Shaping an antibody Fv against a Microbacterium N-acetyltransferase

How does an antibody grip a surface where oily side chains, charged groups and exposed backbone lie side by side? Covering nonpolar atoms is generally favorable, but a polar group stripped of water needs a new partner. The site considered here, a stretch of strands and loops on an N-acetyltransferase from Microbacterium, poses this problem. All structures and changes in binding below come from computation, not experiment.

Target sequence: MSDELNVRVERGEDRYEVFLDDVPAGFTAFYTDEEGRTVFPHTQVDPAFKGHGVASILVERALEDEAKRGETIVPLCPFVAKYLREHEVPGLKVAWP

Starting Fv: VH: EVQLVQSGAEVKKPGESLKISCKGSGYDITKSLIGWVRQMPGKGLEWMGYIIIKLSLIRYSEKFKVQVTISADKSISTAYLQWSSLKASDTAMYYCARRKLSFDTNNGLDVWGQGTLVTVSS VL: DIVMTQTPLSLSVTPGQPASISCRSSQSLLLGYDTILLHWYLQKPGQSPQLLIYEASNRFSGVPDRFSGSGSGTDFTLKISRVEAEDVGVYYCMQNADVPYTFGQGTKVEIK

Predicted structure:
Amino acid sequence: MSDELNVRVERGEDRYEVFLDDVPAGFTAFYTDEEGRTVFPHTQVDPAFKGHGVASILVERALEDEAKRGETIVPLCPFVAKYLREHEVPGLKVAWP
Amino acid sequence: EVQLVQSGAEVKKPGESLKISCKGSGYDITKSLIGWVRQMPGKGLEWMGYIIIKLSLIRYSEKFKVQVTISADKSISTAYLQWSSLKASDTAMYYCARRKLSFDTNNGLDVWGQGTLVTVSS
Amino acid sequence: DIVMTQTPLSLSVTPGQPASISCRSSQSLLLGYDTILLHWYLQKPGQSPQLLIYEASNRFSGVPDRFSGSGSGTDFTLKISRVEAEDVGVYYCMQNADVPYTFGQGTKVEIK
Repeated sequence: MSDELNVRVERGEDRYEVFLDDVPAGFTAFYTDEEGRTVFPHTQVDPAFKGHGVASILVERALEDEAKRGETIVPLCPFVAKYLREHEVPGLKVAWP
Repeated sequence: EVQLVQSGAEVKKPGESLKISCKGSGYDITKSLIGWVRQMPGKGLEWMGYIIIKLSLIRYSEKFKVQVTISADKSISTAYLQWSSLKASDTAMYYCARRKLSFDTNNGLDVWGQGTLVTVSS
Repeated sequence: DIVMTQTPLSLSVTPGQPASISCRSSQSLLLGYDTILLHWYLQKPGQSPQLLIYEASNRFSGVPDRFSGSGSGTDFTLKISRVEAEDVGVYYCMQNADVPYTFGQGTKVEIK
């Protein structure tokens, strides 16, 4: 059904962005706190793409990338927190708020 | 400057087909959500549905799902609203409007076409 | 469908006086934790609608600062601090938090 759409996630300066066939579809924001941790305060996926699993793919890939970077993350965003309660991300260090 | 230019007013009879257009200029409208809004004479605004042209993603309000077809032609930056068999109750002003698909904010419908008046009468 | 209910449906205002329009949604319009998908439009006589306020409280480019929006959850307000003749028309709230997108019934603002 939606399998034809190419989903791409890119890390920017202050957020990971998700694209569907190069159309912007959402982001999960981050900043580095004073302890050097990557804090995720906010995730936003355009409601026009509701029901396509976009937010889950975005967060999954963002957290995998942070794990590869060796970072400790702080999931202030409720969606990211929920994702981490329901899924394991190998190698990820989590500082629960 | 971004504009949406709609096709001209139409006078039709019940049972006839019609396809009206909404052409974007000054911006690549294939990367926008292009919505269609009906306004019956003396009435408020009703959302009919939208297309995201680049994705061929089309969604209809349930009320309009079997009454109209939304489509587009990417090559000429044009969205369409189409009836296979018009009814007198289709008499209305029809607007197209866009919403940018961006990461920063979900702006409302920030650019509107001038409207296409469709009159369906015997 | 999310129902959008505006009050009043008609408002007659002396020039220079304030005006206030209420919009109530049947469901929360919050996306994430701080983005509210509620927008306000003005349709002046004989014209297409135009965006005034996006995401409950942000004035769109070129909109005078006498217009302000507020609210959260399901209750929203558009205020005009001093109504001018150019402000006449029909005001609509609109949500795009869920499909189908829906408009309020409209509030007609007139100068008396």

Numbering is sequential along each chain. Binder residues carry VH or VL, and residues without a chain label belong to the target. Each variant is made from the best design so far, the incumbent, and compared with it.

What happens when VH L101N, VH F103H and VL Y33I are made together? In CDR-H3, VH Leu101 rests on Val23, while VH Phe103 lies across Arg15, Glu17, Phe19, Pro24, Gly26 and Phe27. In CDR-L1, VL Tyr33 touches His42 and hydrogen-bonds to the Pro41 backbone.

Result: The variant ranks about the same, and the incumbent stays. The asparagine still meets Val23, and the isoleucine keeps His42 without the hydrogen bond. The histidine gives up Arg15 and Phe27 but bonds to the Gly26 backbone. Its flat ring may stand in for phenylalanine, though the three effects cannot be separated.

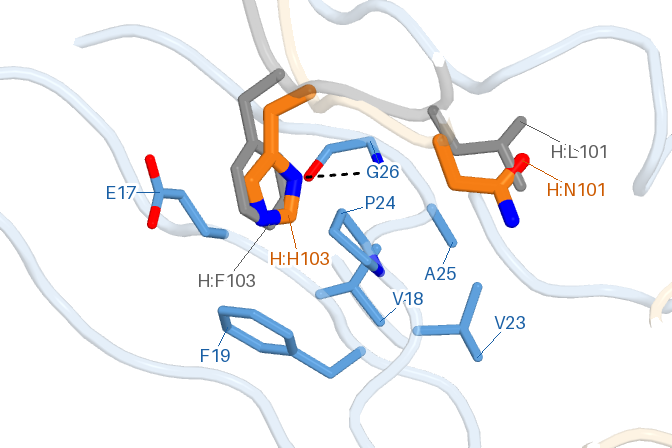
VH F103H and L101N near Glu17, Phe19, Val23, Pro24 and Gly26, with old side chains gray, new ones orange and target residues blue. Only one of the repeated predictions is pictured each time, with dashes for its possible hydrogen bonds; some don't hold up in repeat predictions, and the text doesn't count them.

How does VH F103I fare alone? It puts a branched aliphatic side chain where the phenylalanine ring spreads over the target's strands.

Result: It is predicted to bind worse. Isoleucine keeps Arg15, Glu17 and Phe27 but loses Phe19, Pro24 and Gly26, and a new contact between VH Leu55 and Leu5 does not make up the difference. Hydrophobicity alone seems insufficient on a patch that a broad ring can cover.

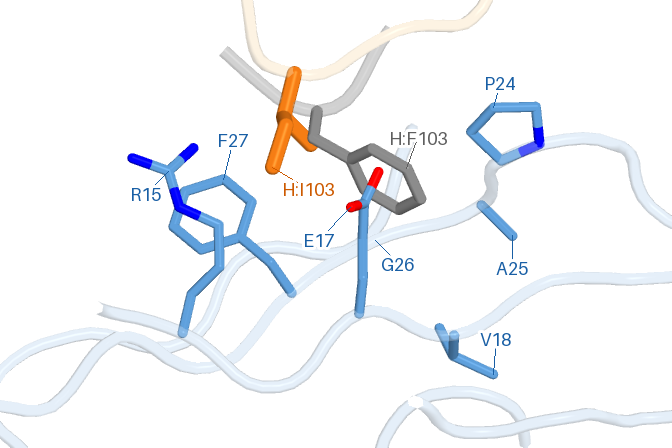
VH F103I with Arg15, Glu17, Pro24, Gly26 and Phe27.

What does VL A97L do? The small VL Ala97 in CDR-L3 only grazes Pro47, in a target loop.

Result: The variant ranks higher and becomes the incumbent. Leucine brushes both Pro47 and Lys50. It may fill spare room at the edge of the interface or steady its own loop, but such light contacts do not establish a cause.

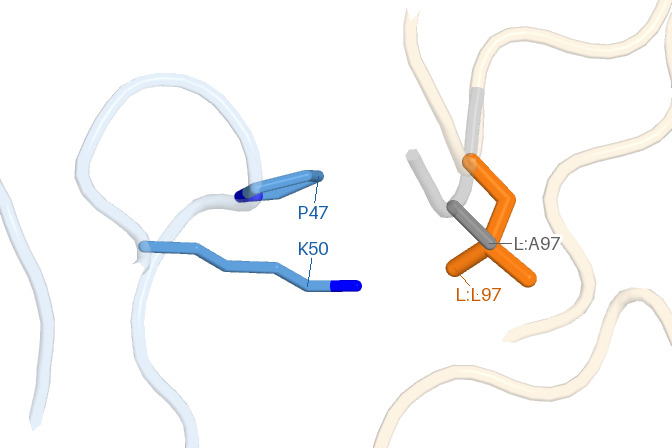
VL A97L beside Pro47 and Lys50.

What follows from adding a charge with VL L31K? VL Leu31 in CDR-L1 sits against Gln44 and Pro47.

Result: Predicted binding is essentially unchanged, so the leucine stays. Lysine keeps Pro47 and loses Gln44, while on the other chain VH Lys31 comes to touch Val23. The hydrocarbon stem of lysine can probably do much of leucine's work against the proline ring.

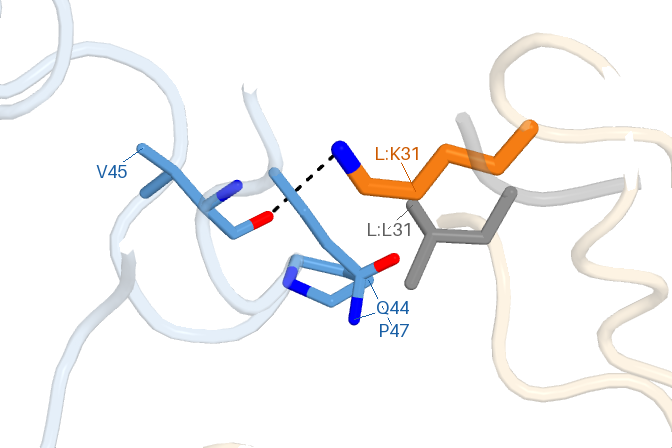
VL L31K with Gln44, Val45 and Pro47.

How does the design respond to VH N107E? VH Asn107 belongs to CDR-H3 and has no lasting contact with the target.

Result: This is a predicted gain, and the swap is carried forward. The glutamate has no lasting contact either. Elsewhere, VH Asp104 settles against Phe27, VH Phe103 loses Arg15, and a hydrogen bond from VL Thr35 to Gln44 disappears. An effect on loop shape or overall charge is possible, but the contacts do not explain the gain.

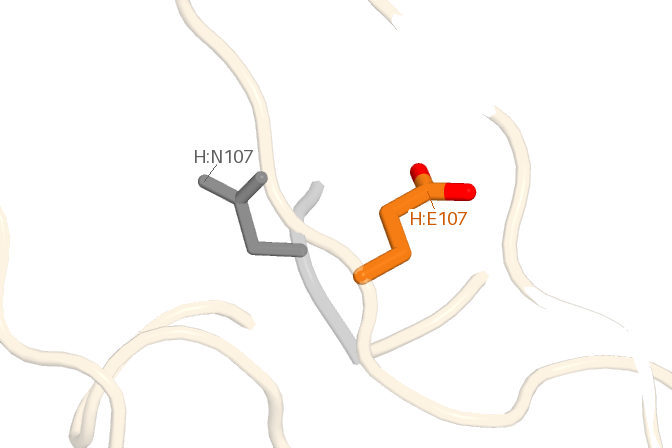
VH N107E, with no target residue close enough to draw.

What comes of lengthening an acid with VH D104E? VH Asp104 in CDR-H3 forms a salt bridge with Arg15 and now touches Phe27.

Result: The variant ranks level with the incumbent and is not kept. Glutamate preserves the salt bridge but leaves Phe27, and VH Tyr50 bonds to the Ala48 backbone. The flexible arginine can apparently pair with an acid of either length.

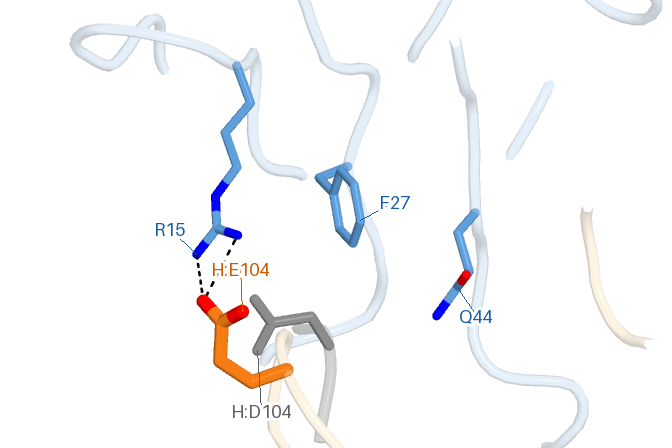
VH D104E with Arg15, Phe27 and Gln44.

What if VH D110N removes a negative charge from CDR-H3? VH Asp110 has no consistent partner on the target.

Result: There is no clear predicted change, and the aspartate stays. The asparagine also finds no partner, and VH Asp104 slips off Phe27. Neither this charge nor that contact appears to matter much.

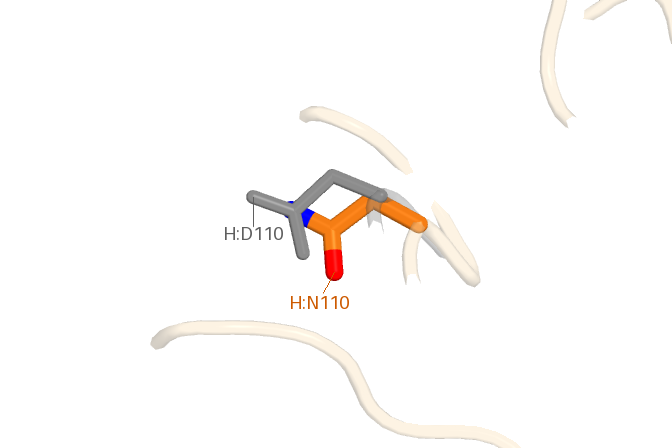
VH D110N, with no target residue within drawing range.

What is the combined effect of VH F103E, VH D104Y and VL Y33K? In the incumbent, VH Phe103 covers Glu17, Phe19, Pro24 and Gly26, and VH Asp104 pairs with Arg15 and touches Phe27. VL Tyr33 lies against Pro41 and His42, bonding to the proline's backbone.

Result: The variant is a far poorer predicted binder. The new glutamate retains some packing and makes a backbone hydrogen bond with Arg15, but brings its negative charge close to Glu17. The tyrosine scarcely reaches Arg15, and the lysine keeps only His42. Charge repulsion, the missing ring at VH 103 and the lost salt bridge could all contribute.

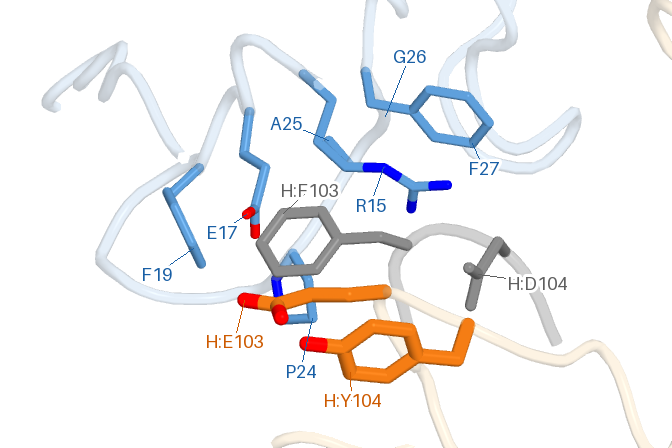
VH F103E and D104Y with Arg15, Glu17, Phe19, Pro24 and Phe27.

Where do VH S56I, VH R59Y and VH F103R together leave the design? In CDR-H2, VH Ser56 grazes Met1 and VH Arg59 hydrogen-bonds to His52, while in CDR-H3 VH Phe103 covers its patch of strands.

Result: The predicted loss is large. No reliable placement on the target emerges, so the new contacts are unknown. An arginine near Arg15 may be a poor substitute for the phenyl ring, but either CDR-H2 swap could also be responsible.

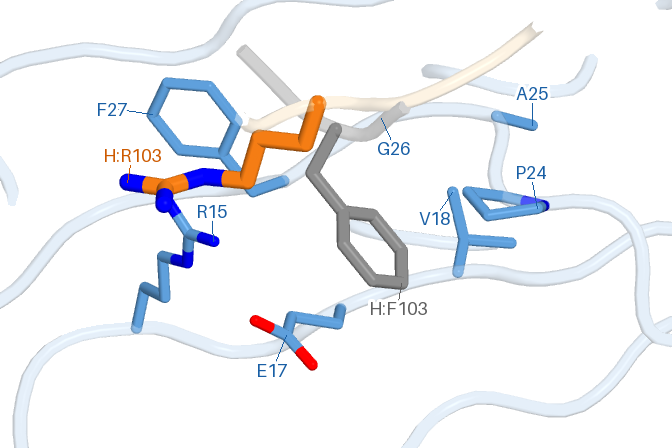
VH F103R laid onto the earlier design's pose, with Arg15, Glu17, Pro24, Gly26 and Phe27.

How do VH L55K, VH R99K and VH S102H work out as a set? VH Leu55 in CDR-H2 nestles among Leu5, Leu20, Asp21, Val23 and Phe49. In CDR-H3, VH Arg99 forms a salt bridge with Asp46, and VH Ser102 skims Pro24 and Asp46.

Result: The variant ranks far lower. VH Lys55 gains a salt bridge with Asp21 and a hydrogen bond to the Glu4 backbone, but abandons Leu20, Val23 and Phe49. VH Lys99 still pairs with Asp46, and the histidine only brushes Pro24. Among other shifts, VH Leu57 moves from Phe49 to His52, and VH Leu101 reaches Phe49. The new polar bonds plausibly fail to repay the lost nonpolar packing, although no swap is isolated.

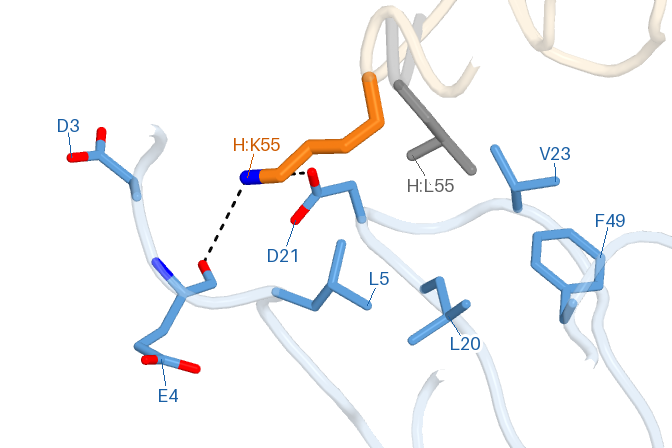
VH L55K with Glu4, Leu5, Leu20, Asp21, Val23 and Phe49.

What does VH D28S bring? VH Asp28 lies in CDR-H1, without a settled contact on the target.

Result: It is predicted to bind about as well, and the incumbent stands. Serine makes no settled contact either, which suggests that this position has little say in the interface.

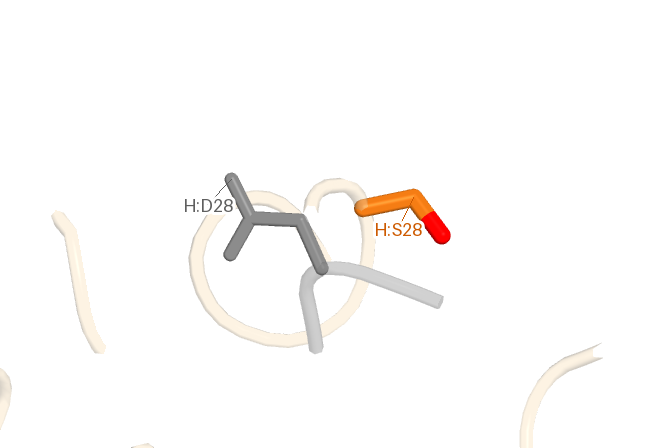
VH D28S, with no target residue near enough to show.

How does an aromatic side chain compare with a basic one in VH R99Y? VH Arg99 supplies the positive partner for Asp46.

Result: The variant is a poorer predicted binder. Tyrosine touches Asp46 and hydrogen-bonds to it, while VH Tyr50 bonds to the Ala48 backbone and VH Leu101 meets Phe49. Despite these additions, a neutral hydroxyl probably cannot replace the attraction between opposite charges.

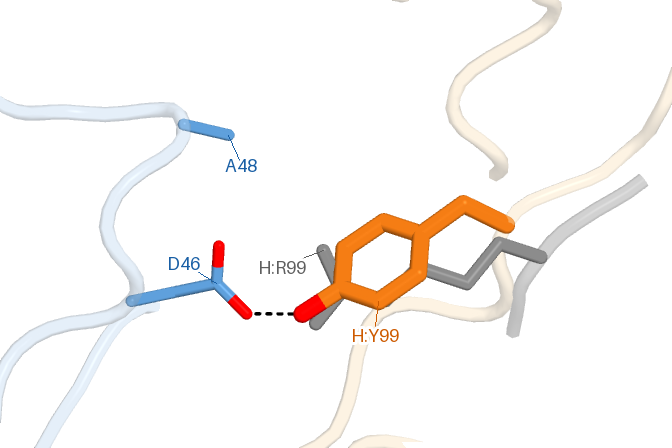
VH R99Y with Asp46 and Ala48.

What happens with an amide at the strand patch, through VH F103Q? The phenylalanine it replaces contacts Glu17, Phe19, Pro24 and Gly26.

Result: This swap ranks lower. Glutamine hydrogen-bonds to the backbones of Val18 and Gly26 and retains the other packing, but loses Phe19. VH Tyr50 and VL Thr35 gain hydrogen bonds, and VH Asp104 leaves Phe27. Bonds that merely replace those with water may earn little. Both isoleucine and glutamine miss Phe19 whereas histidine keeps it, which points toward a preference for a ring.

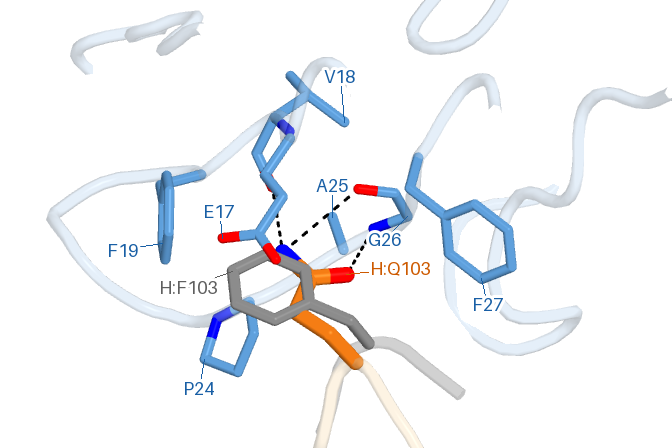
VH F103Q with Glu17, Val18, Phe19, Pro24 and Gly26.

How does VL L31N turn out? It puts a short polar side chain where VL Leu31 leans on Gln44 and Pro47.

Result: It is predicted to bind worse. Asparagine holds no stable contact, although VL Tyr33 picks up Thr43 and Gln44. Unlike lysine, it probably offers too little nonpolar surface to cover Pro47.

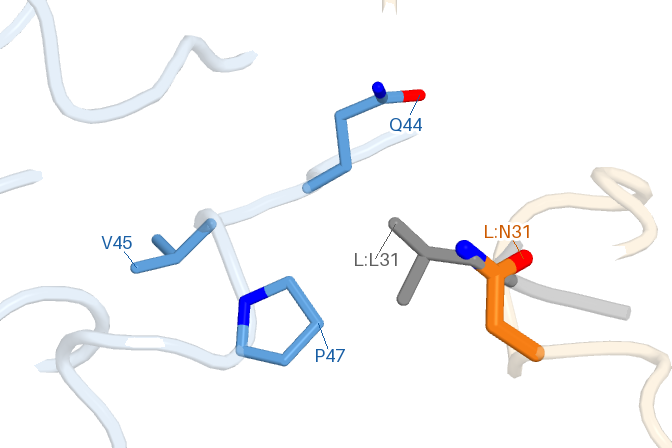
VL L31N with Gln44, Val45 and Pro47.

What about VL L31Y? Here a large aromatic side chain takes the place of the same leucine over Gln44 and Pro47.

Result: The ranking is about even, and leucine is retained. Tyrosine touches Gln44, Val45, Pro47 and Lys50 and bonds to the Val45 backbone. Every tolerated residue here reaches Pro47, so covering the proline seems to matter more than adding contacts around it.

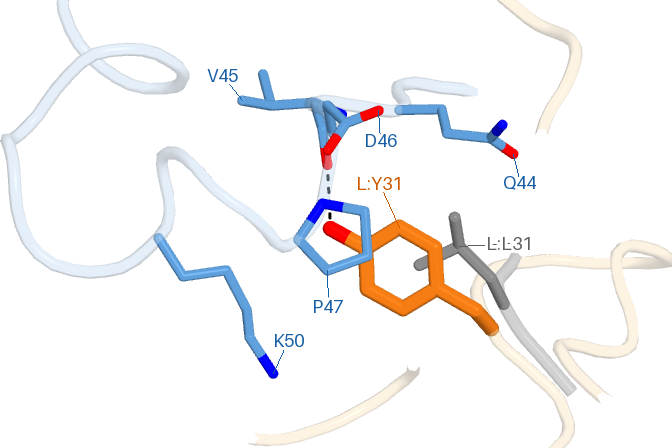
VL L31Y with Gln44, Val45, Pro47 and Lys50.

What do VH D28S, VH S32D and VH L57Y do together? VH Asp28 and VH Ser32 in CDR-H1 have no regular target partners, and VH Leu57 in CDR-H2 rests on Phe49.

Result: The variant is a better predicted binder, and all three swaps are kept. Tyrosine retains Phe49, adds Met1, Ala48 and His52, and hydrogen-bonds to both His52 and the Ala48 backbone. VH Arg59 gives up its bond to His52, VH Asp104 leaves Phe27, and the new CDR-H1 residues remain without partners. The tyrosine is a plausible contributor, since it adds polar bonds while preserving packing. VH D28S is neutral alone, but the effects of VH S32D and VH L57Y are not separated.

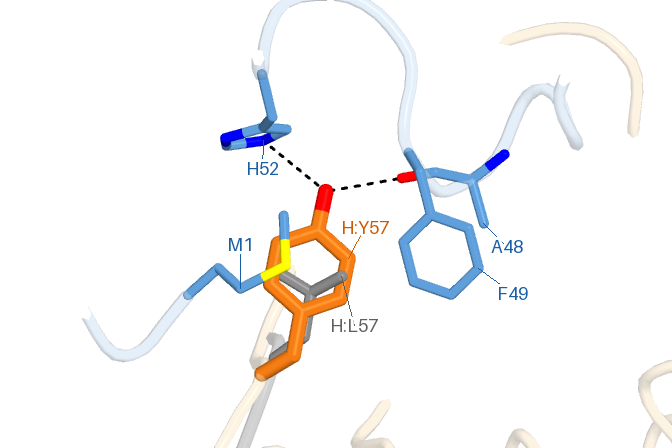
VH L57Y with Met1, Ala48, Phe49 and His52.

The best design overall carries VL A97L with VH D28S, S32D, L57Y and N107E. It is predicted to bind far better than the start, and its interface is modelled with confidence.

Final Fv: VH: EVQLVQSGAEVKKPGESLKISCKGSGYSITKDLIGWVRQMPGKGLEWMGYIIIKLSYIRYSEKFKVQVTISADKSISTAYLQWSSLKASDTAMYYCARRKLSFDTNEGLDVWGQGTLVTVSS VL: DIVMTQTPLSLSVTPGQPASISCRSSQSLLLGYDTILLHWYLQKPGQSPQLLIYEASNRFSGVPDRFSGSGSGTDFTLKISRVEAEDVGVYYCMQNLDVPYTFGQGTKVEIK

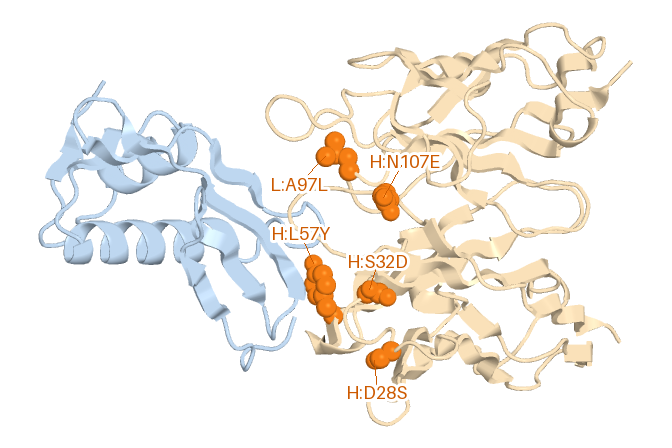
The whole final complex, with the target pale blue, the binder pale orange and side chains that differ from the start as orange spheres.

On the target's strands, the predictions favor a flat aromatic ring at VH 103, over Phe19, Pro24 and Gly26. They also favor matched charges, with an acid of either length at VH 104 for Arg15 and a positive side chain, here arginine, at VH 99 for Asp46. Around Val23 and Phe49, the top-ranked design uses the nonpolar VH Ile52, VH Leu55 and VH Leu101, with tyrosine at VH 57 extending to Ala48 and His52. VL 31 does best with enough hydrocarbon to cover Pro47. Leucine at VL 97 and glutamate at VH 107 are favored too, for reasons the contacts leave open.

The predictions argue against isoleucine or glutamine at VH 103, tyrosine at VH 99 and a short polar residue at VL 31. Charges at VH 55 or VH 103 also look unfavorable, though that evidence comes only from combined swaps. Above all, they favor keeping the nonpolar packing and salt bridges intact, and adding hydrogen bonds only where neither is sacrificed.